The target is the subtelomeric hrmA-associated cluster protein AFUB-079030/YDR124W-like helical bundle domain-containing protein from Emergomyces.

Target sequence: MWPERHNGSPIENPAHFLFENVDDELKGKIDEHLEGFNHIVGSDKFKEITIIHVETIDRYLSHYDIDVLELDRYRGPDENQSKWWPNKFRDARPKDLYKPELSIINTYIFLQVLRTHGIPVAELRDQTKKIVQSMDDEDMAIIEDAYERRSQAEAFEKEMKKKAAALDDLERMALDQQPGRSH

Starting minibinder: MNFYKKLEKLIKKLKKSKNSTKTIKILRKLYRLLADFDSDFLEYYSKIIKKIIKIADKTFDKIIKKFA

Predicted structure:
């Protein structure tokens, strides 16, 4: 299926429009992740992975343990899509997404949703482990690289926050003691 | 002001600080700003960020030892 053209020009990459406060660095990351995922959109397993990603995020944010098979129950009749779903993205259930849309929504999840909501990427990685391991090596490498890169970013963020928190505690202790000297 | 300019400003303030209370505040801001950095892009700026982290960690260790 050929992509539609707009006024004879290639359709602009819609993934950039989903993000807020896009700078040149974020644009590069969006393009890099999208390029990777676009290599695997033809895999039947990638749609299943995407469904699990969306359902895992919804379950995490809802504080309820929702079975993957009960996605419709979680969303209810009055909530046809996830609350974090991008406003400019087609209103569809994950199972109804077209192949190009799978790469776009996963890029948005990895670069925006997980960080914004404090969702550990391990939650997604653990739920998709068996399906990812059943992929051929090239496809598996693409998805595992995305998980690993987000995991490394999380570890760095956690370490920096830990040190900032230690300094908060130290400052609070110093104020309570009313120290008589500066160093 | 962009992320890197904010980091550079904080490092300059940290190097000039002689007061432990002021140093704690600057260092806390520095670590909070670093926590917002998306490490996926570290390769391009990795030497600058690594140097900043090294300076921050060295100062952190001095402060912790002083109040231990």

Nothing here is measured experimentally: all structures and binding effects are computational predictions.

## Round 1: positions 34 and 37

The binder mutations are L to Q at position 34 and F to L at position 37, both in helix 2. L34 rests against target F156 and M160, and F37 against F156. As modeled, the pair appears to impair binding.

Q34 keeps only M160, while L37 retains F156 and adds a backbone hydrogen bond to target R115. A polar amide may suit this greasy patch poorly, though neither mutation is tested alone. The starting design remains the parent.

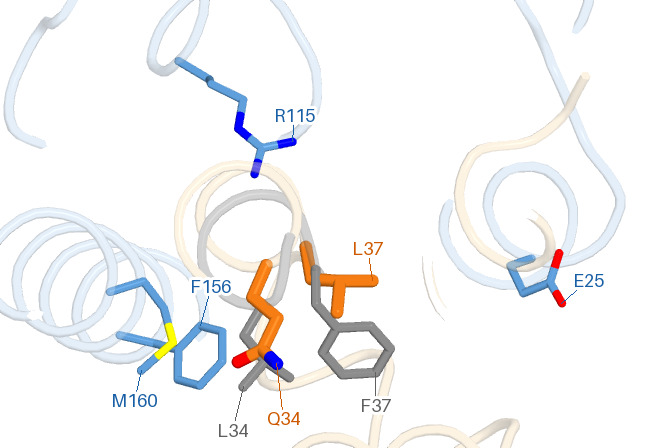
L to Q at 34 and F to L at 37 near target R115, F156 and M160, with old side chains gray, new ones orange and target residues blue. Dashes in these pictures mark polar contacts in a single prediction; the description keeps to bonds found in a majority of the models.

## Round 2: positions 4 and 60

Y to A at position 4 comes with F to R at position 60. Y4, in helix 1, grazes target E25; F60, in helix 3, lies against K163, A166 and L167. The mutations largely spare predicted affinity.

The binder shifts, bringing R60 to target L170 while A4 still grazes E25. Binder L27 and R28 lose target L167, but new contacts, including binder L42 with target F156, may compensate. The parent stays.

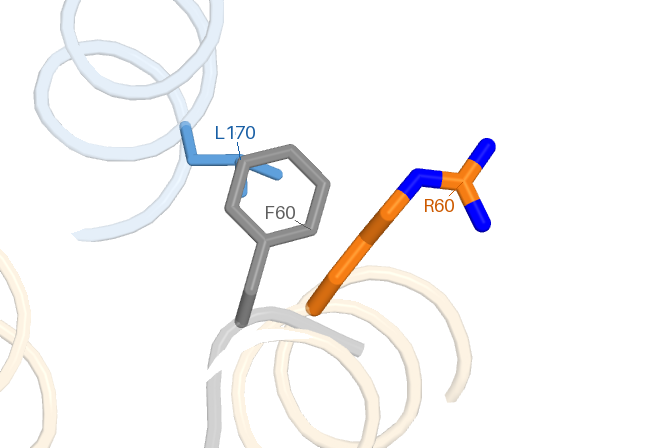
F to R at 60 beside target L170, with the old binder overlaid on the new pose.

## Round 3: positions 27, 39 and 53

This round makes L to I at position 27, S to A at position 39 and I to V at position 53. L27 contacts target L167, loop residue S39 meets A153 and F156, and I53 meets F156. Our model estimates essentially unchanged binding.

I27 keeps target L167, A39 keeps only F156, and V53 reaches F156 and M160. These conservative swaps probably preserve enough nonpolar surface. None is carried forward.

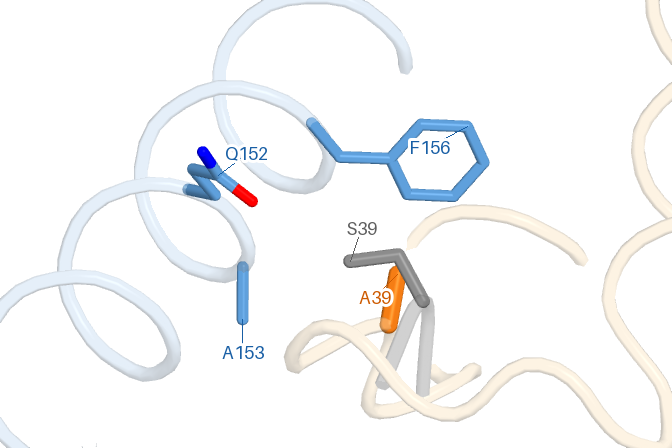
S to A at 39 near target Q152, A153 and F156.

## Round 4: positions 60, 63 and 67

Helix 3 gets F to M at position 60, I to F at position 63 and F to Y at position 67. F60 covers target K163, A166 and L167, I63 brushes L167 and L170, and F67 leans on L170. Our calculations indicate a roughly neutral effect on complex formation.

M60 loses target A166, F63 skims L170, and Y67 moves to M173, A174 and Q177. Gains and losses may cancel, and the parent stands.

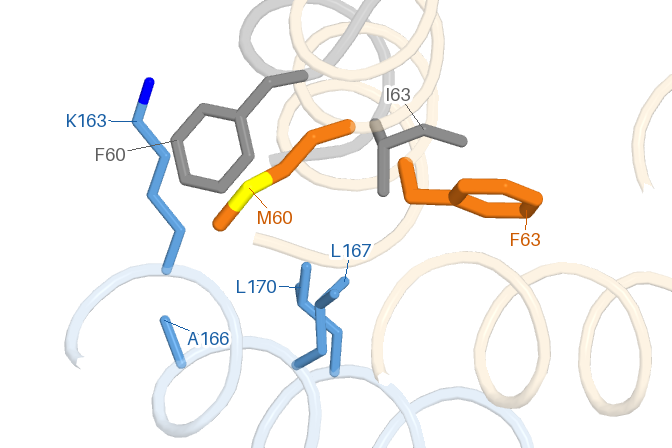
F to M at 60 and I to F at 63 near target K163, A166, L167 and L170.

## Round 5: positions 66 and 67

K to I at position 66 accompanies F to Y at position 67. K66 has no lasting target contact, and F67 sits against target L170. In the prediction, the change seems to do next to nothing.

I66 also stays clear of the target. Y67 keeps L170 and adds A174, apparently too little to matter here. Neither is kept.

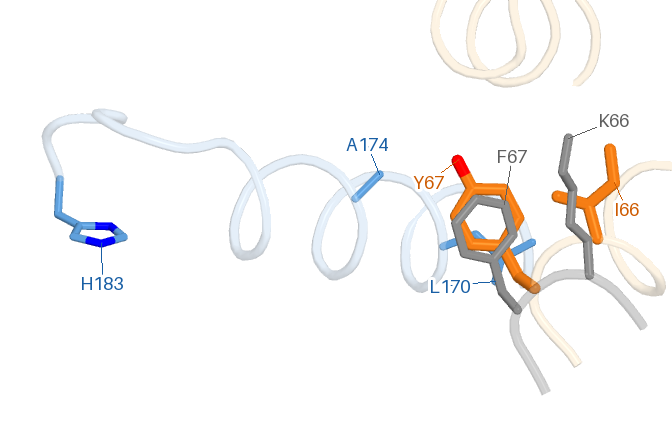
K to I at 66 and F to Y at 67, with target L170, A174 and H183.

## Round 6: positions 38 and 67

Here we have D to Y at position 38 and F to L at position 67. Loop residue D38 makes a salt bridge and a backbone hydrogen bond with target K29, while F67 contacts L170. Against the target, this makes for a predicted binder much like the parent.

Y38 keeps the backbone bond and lies against target L26 and K29, perhaps replacing charge pairing with packing. The smaller L67 only brushes L170. The parent is unchanged.

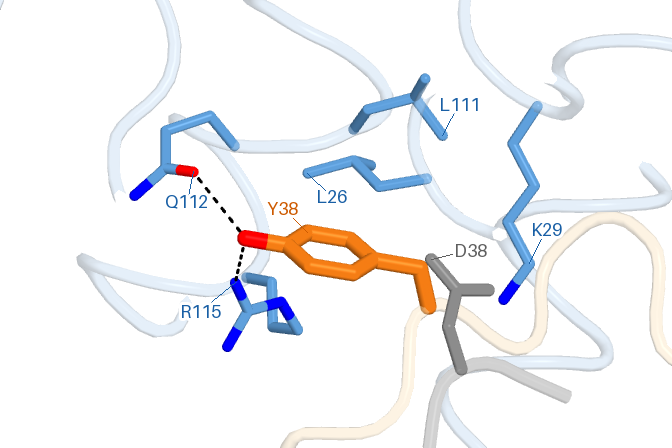
D to Y at 38 among target L26, K29, L111, Q112 and R115.

## Round 7: positions 21 and 38

The mutations are T to I at position 21 and D to T at position 38. T21, in helix 2, makes no consistent target contact, and D38 pairs with target K29. The modeled combination appears to enhance binding.

I21 reaches target A174, L175 and Q178, while T38 leaves K29 and skims R115, R150 and E157. Binder Y4 also gains a hydrogen bond to target E25. Extra hydrophobic burial at 21 is a plausible reason, but it is not isolated. This becomes the parent.

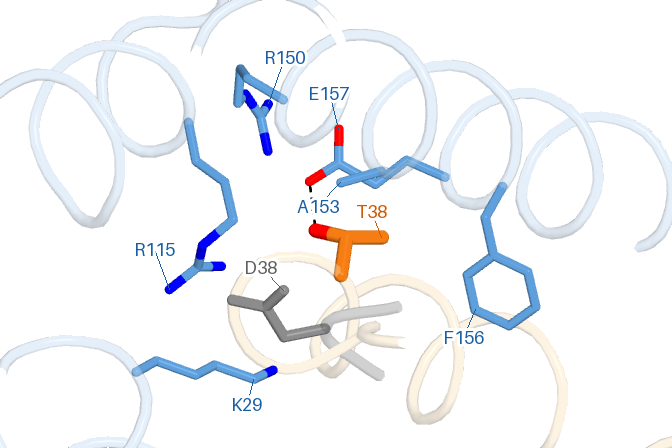
D to T at 38 with target K29, R115, R150, A153, F156 and E157.

## Round 8: positions 31, 40 and 41

This variant carries Y to T at position 31, D to E at position 40 and F to Y at position 41. Y31 spans target M160, K163, A164 and L167; in the loop, D40 touches K29 and F41 touches F156. The mutations severely compromise predicted affinity.

The model cannot place this binder reliably, so there are no new contacts to interpret. Threonine is probably too small to cover the tyrosine's patch, although the loop mutations could contribute. All are discarded.

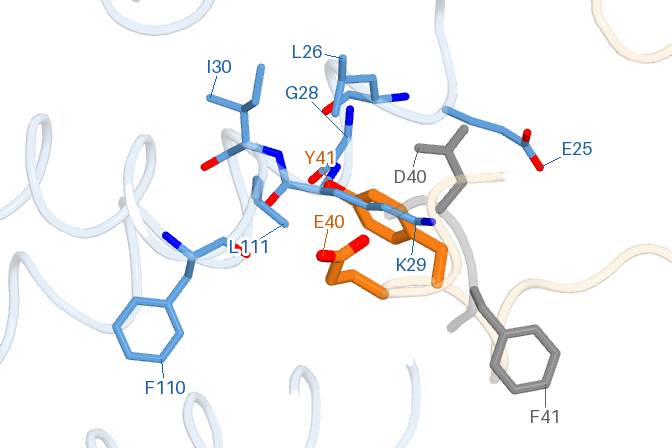
D to E at 40 and F to Y at 41, overlaid on the parent's pose near target E25, L26, K29 and L111.

## Round 9: positions 34 and 36

L to E at position 34 is paired with D to E at position 36. L34 nestles against target F156 and M160, and D36 grazes R115. Our model estimates sharply diminished binding.

E34 still meets both hydrophobic residues, and E36 makes a backbone hydrogen bond to target R115. Burying a carboxylate likely carries a heavy desolvation cost. That fits the glutamine in round 1, though both variants have a second mutation. The parent stays.

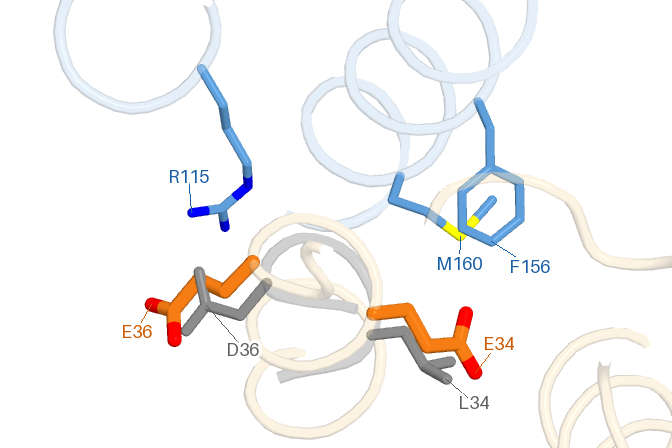
L to E at 34 and D to E at 36 beside target R115, F156 and M160.

## Round 10: positions 39, 45, 48 and 67

The round combines S to H at position 39, Y to E at position 45, I to K at position 48 and F to Y at position 67. S39 brushes target K29, Y45 brushes E25, I48 is off the interface, and F67 contacts L170, A174 and Q177. Our calculations indicate that the set favors complex formation.

H39 still only brushes target K29, and E45 and K48 make no lasting contact. Y67 trades L170 for M173, while binder I63 picks up L170. The contacts do not clearly explain the gain, and Y67 was also in the neutral variants of rounds 4 and 5. All four enter the parent.

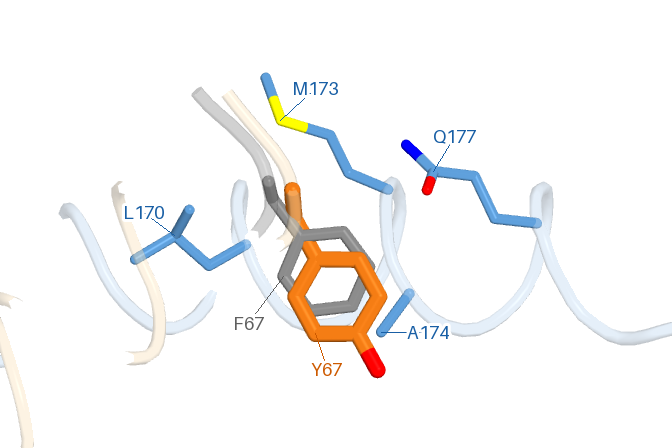
F to Y at 67 near target L170, M173, A174 and Q177.

## Round 11: positions 53 and 68

I to V at position 53 joins A to Q at position 68. I53 rests on target F156, and the terminal A68 skims M173. The change seems to make little difference to predicted binding.

V53 meets target F156 and M160, as in round 3, and Q68 loses touch with the target. Either branched hydrophobe apparently serves at 53. Neither mutation is retained.

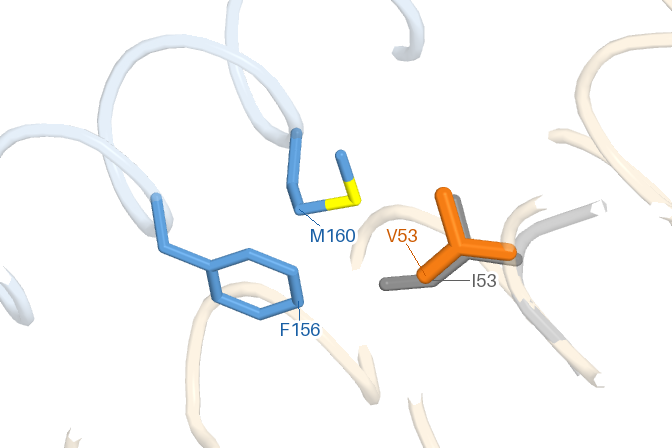
I to V at 53 beside target F156 and M160.

## Round 12: positions 63 and 68

Next come I to M at position 63 and A to Q at position 68. I63 lies against target L170, and A68 grazes M173. The pair makes for an essentially unchanged binder in the model.

M63 only skims target L170 and Q68 has no stable contact. Binder Y67 picks up L170, which may offset the loss. The parent holds.

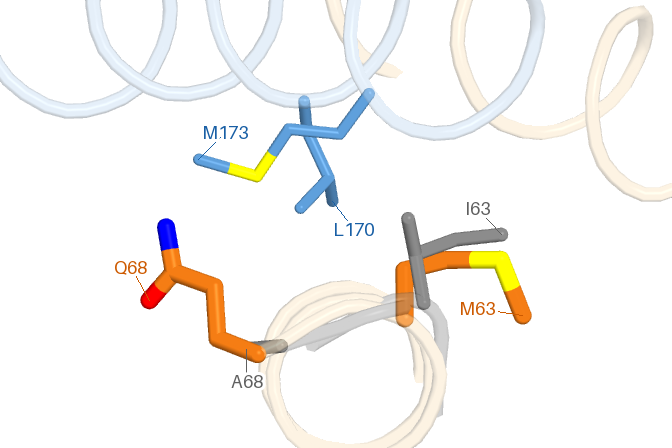
I to M at 63 and A to Q at 68 near target L170 and M173.

## Round 13: positions 2 and 40

The mutations are N to T at position 2 and D to K at position 40. N2 brushes target D23. D40 contacts target K29, hydrogen-bonds to H33 and forms a salt bridge with R149. As modeled, the pair appears to strengthen binding.

K40 finds different partners, forming a salt bridge with target D23, bonding to the N21 backbone and resting against L26. T2 has no lasting contact. Lysine's long aliphatic stem and positive tip plausibly suit this mixed hydrophobic and acidic spot, though it is not tested alone. Both join the parent.

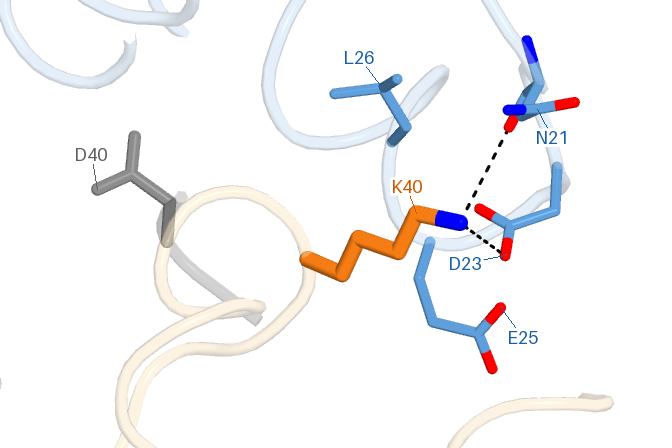
D to K at 40 near target N21, D23, E25 and L26, with the old binder overlaid on the new pose.

## Round 14: positions 21, 31 and 57

This round makes I to M at position 21, Y to E at position 31 and D to W at position 57. I21 contacts target A174 and L175, Y31 covers M160, K163, A164 and L167, and D57 forms a salt bridge with K163. The mutations cut predicted affinity drastically.

No trustworthy binding arrangement emerges. As in round 8, Y31 is gone, which makes losing its ring a leading suspect. The broken salt bridge and bulky tryptophan could also matter. The parent stays.

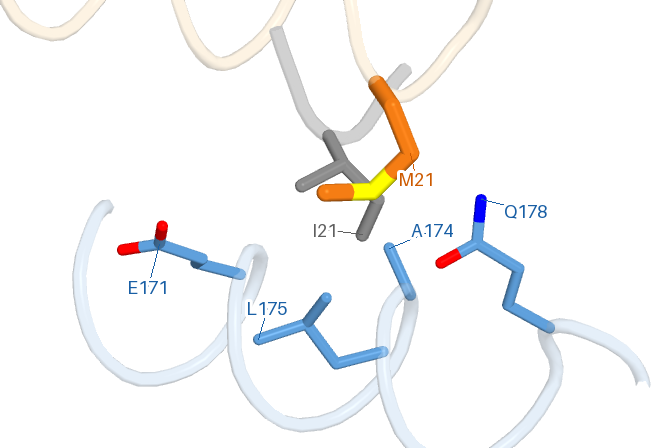
I to M at 21 near target E171, A174, L175 and Q178.

## Round 15: positions 24 and 32

Helix 2 gets I to V at position 24 and R to Q at position 32. I24 touches target L167, L170 and E171, while R32 forms a salt bridge with D168. Our model estimates weaker binding.

V24 no longer reaches target L170, and Q32 merely grazes A164. Binder I21, I63 and Y67 also lose contacts. Looser packing, the missing charge pair or both may be responsible. Neither mutation is kept.

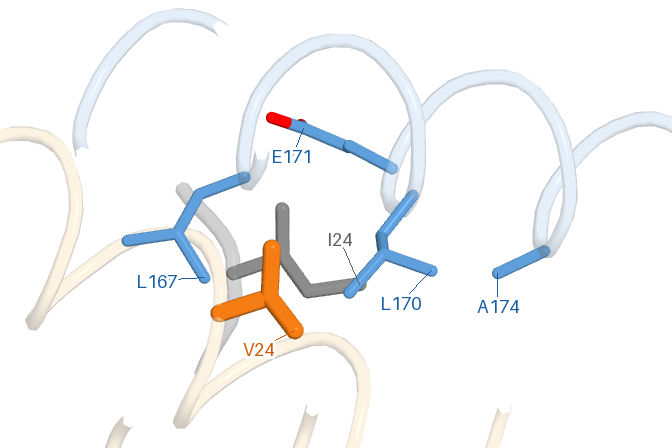
I to V at 24 with target L167, L170, E171 and A174.

## Round 16: positions 37, 42 and 43

The mutations are F to G at position 37, L to G at position 42 and E to V at position 43. In this parent F37 has no lasting target contact, L42 skims target K29 and R149, and E43 lies against F156. Our calculations indicate more favorable complex formation.

V43 meets target A153 and F156, G42 only brushes K29, and G37 remains out of contact. Binder F3 gains a backbone hydrogen bond to target D23. Valine likely suits the nonpolar patch better than glutamate, and the glycines may let the loop settle. All three are kept.

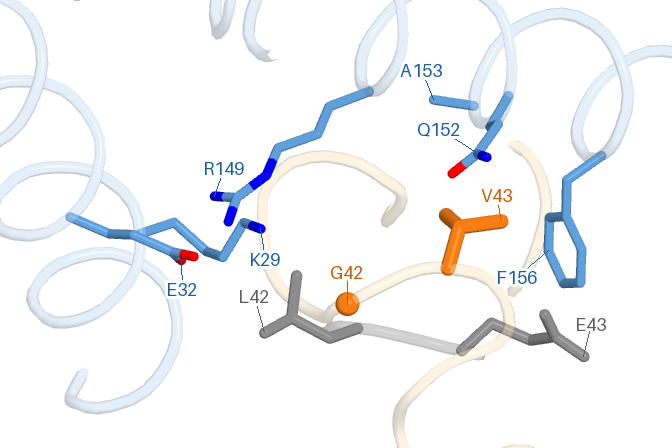
L to G at 42 and E to V at 43 near target K29, R149, A153 and F156.

## What the predictions favor

The round 16 design is the best overall, with a confidently modeled interface and far better predicted binding than the start.

Final minibinder: MTFYKKLEKLIKKLKKSKNSIKTIKILRKLYRLLADGTHKFGVYESKKIKKIIKIADKTFDKIIKKYA

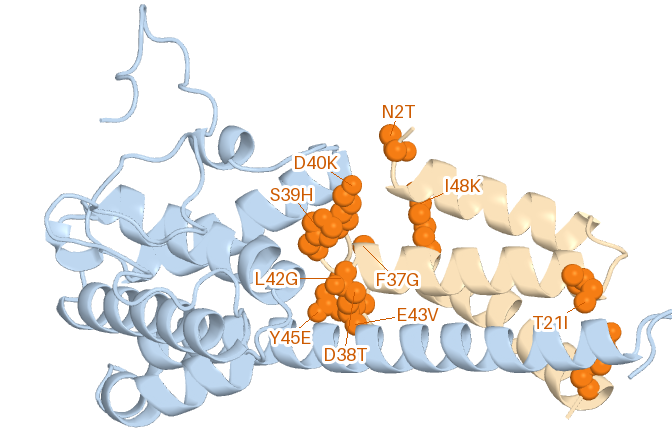
The final complex, with the target pale blue, the binder pale orange and side chains that differ from the start as orange spheres.

The predictions favor hydrophobic coverage along the target helix from A153 to L175. Binder L34, F41, V43 and I53 gather around target F156, and the ring of binder Y31 spans M160 to L167. Farther along, binder I24, L27, F60 and I63 cover target L167 and L170, with binder I21 and Y67 around target A174. Conservative swaps look tolerable at 27, 53, 63 and 67.

Complementary charges flank this strip: binder R28 with target D168 and E171, binder R32 with target D168, and binder D57 with target K163. In the loop, the favored design pairs binder K40 with target D23, and hydrogen-bonds binder T38 and H39 to target E157 and R115, respectively.

Since every mutation came with others, individual roles remain inferences. The predictions argue most against a small or acidic residue at 31 and a polar or charged one at 34, and also against shortening I24 while removing the charge at 32.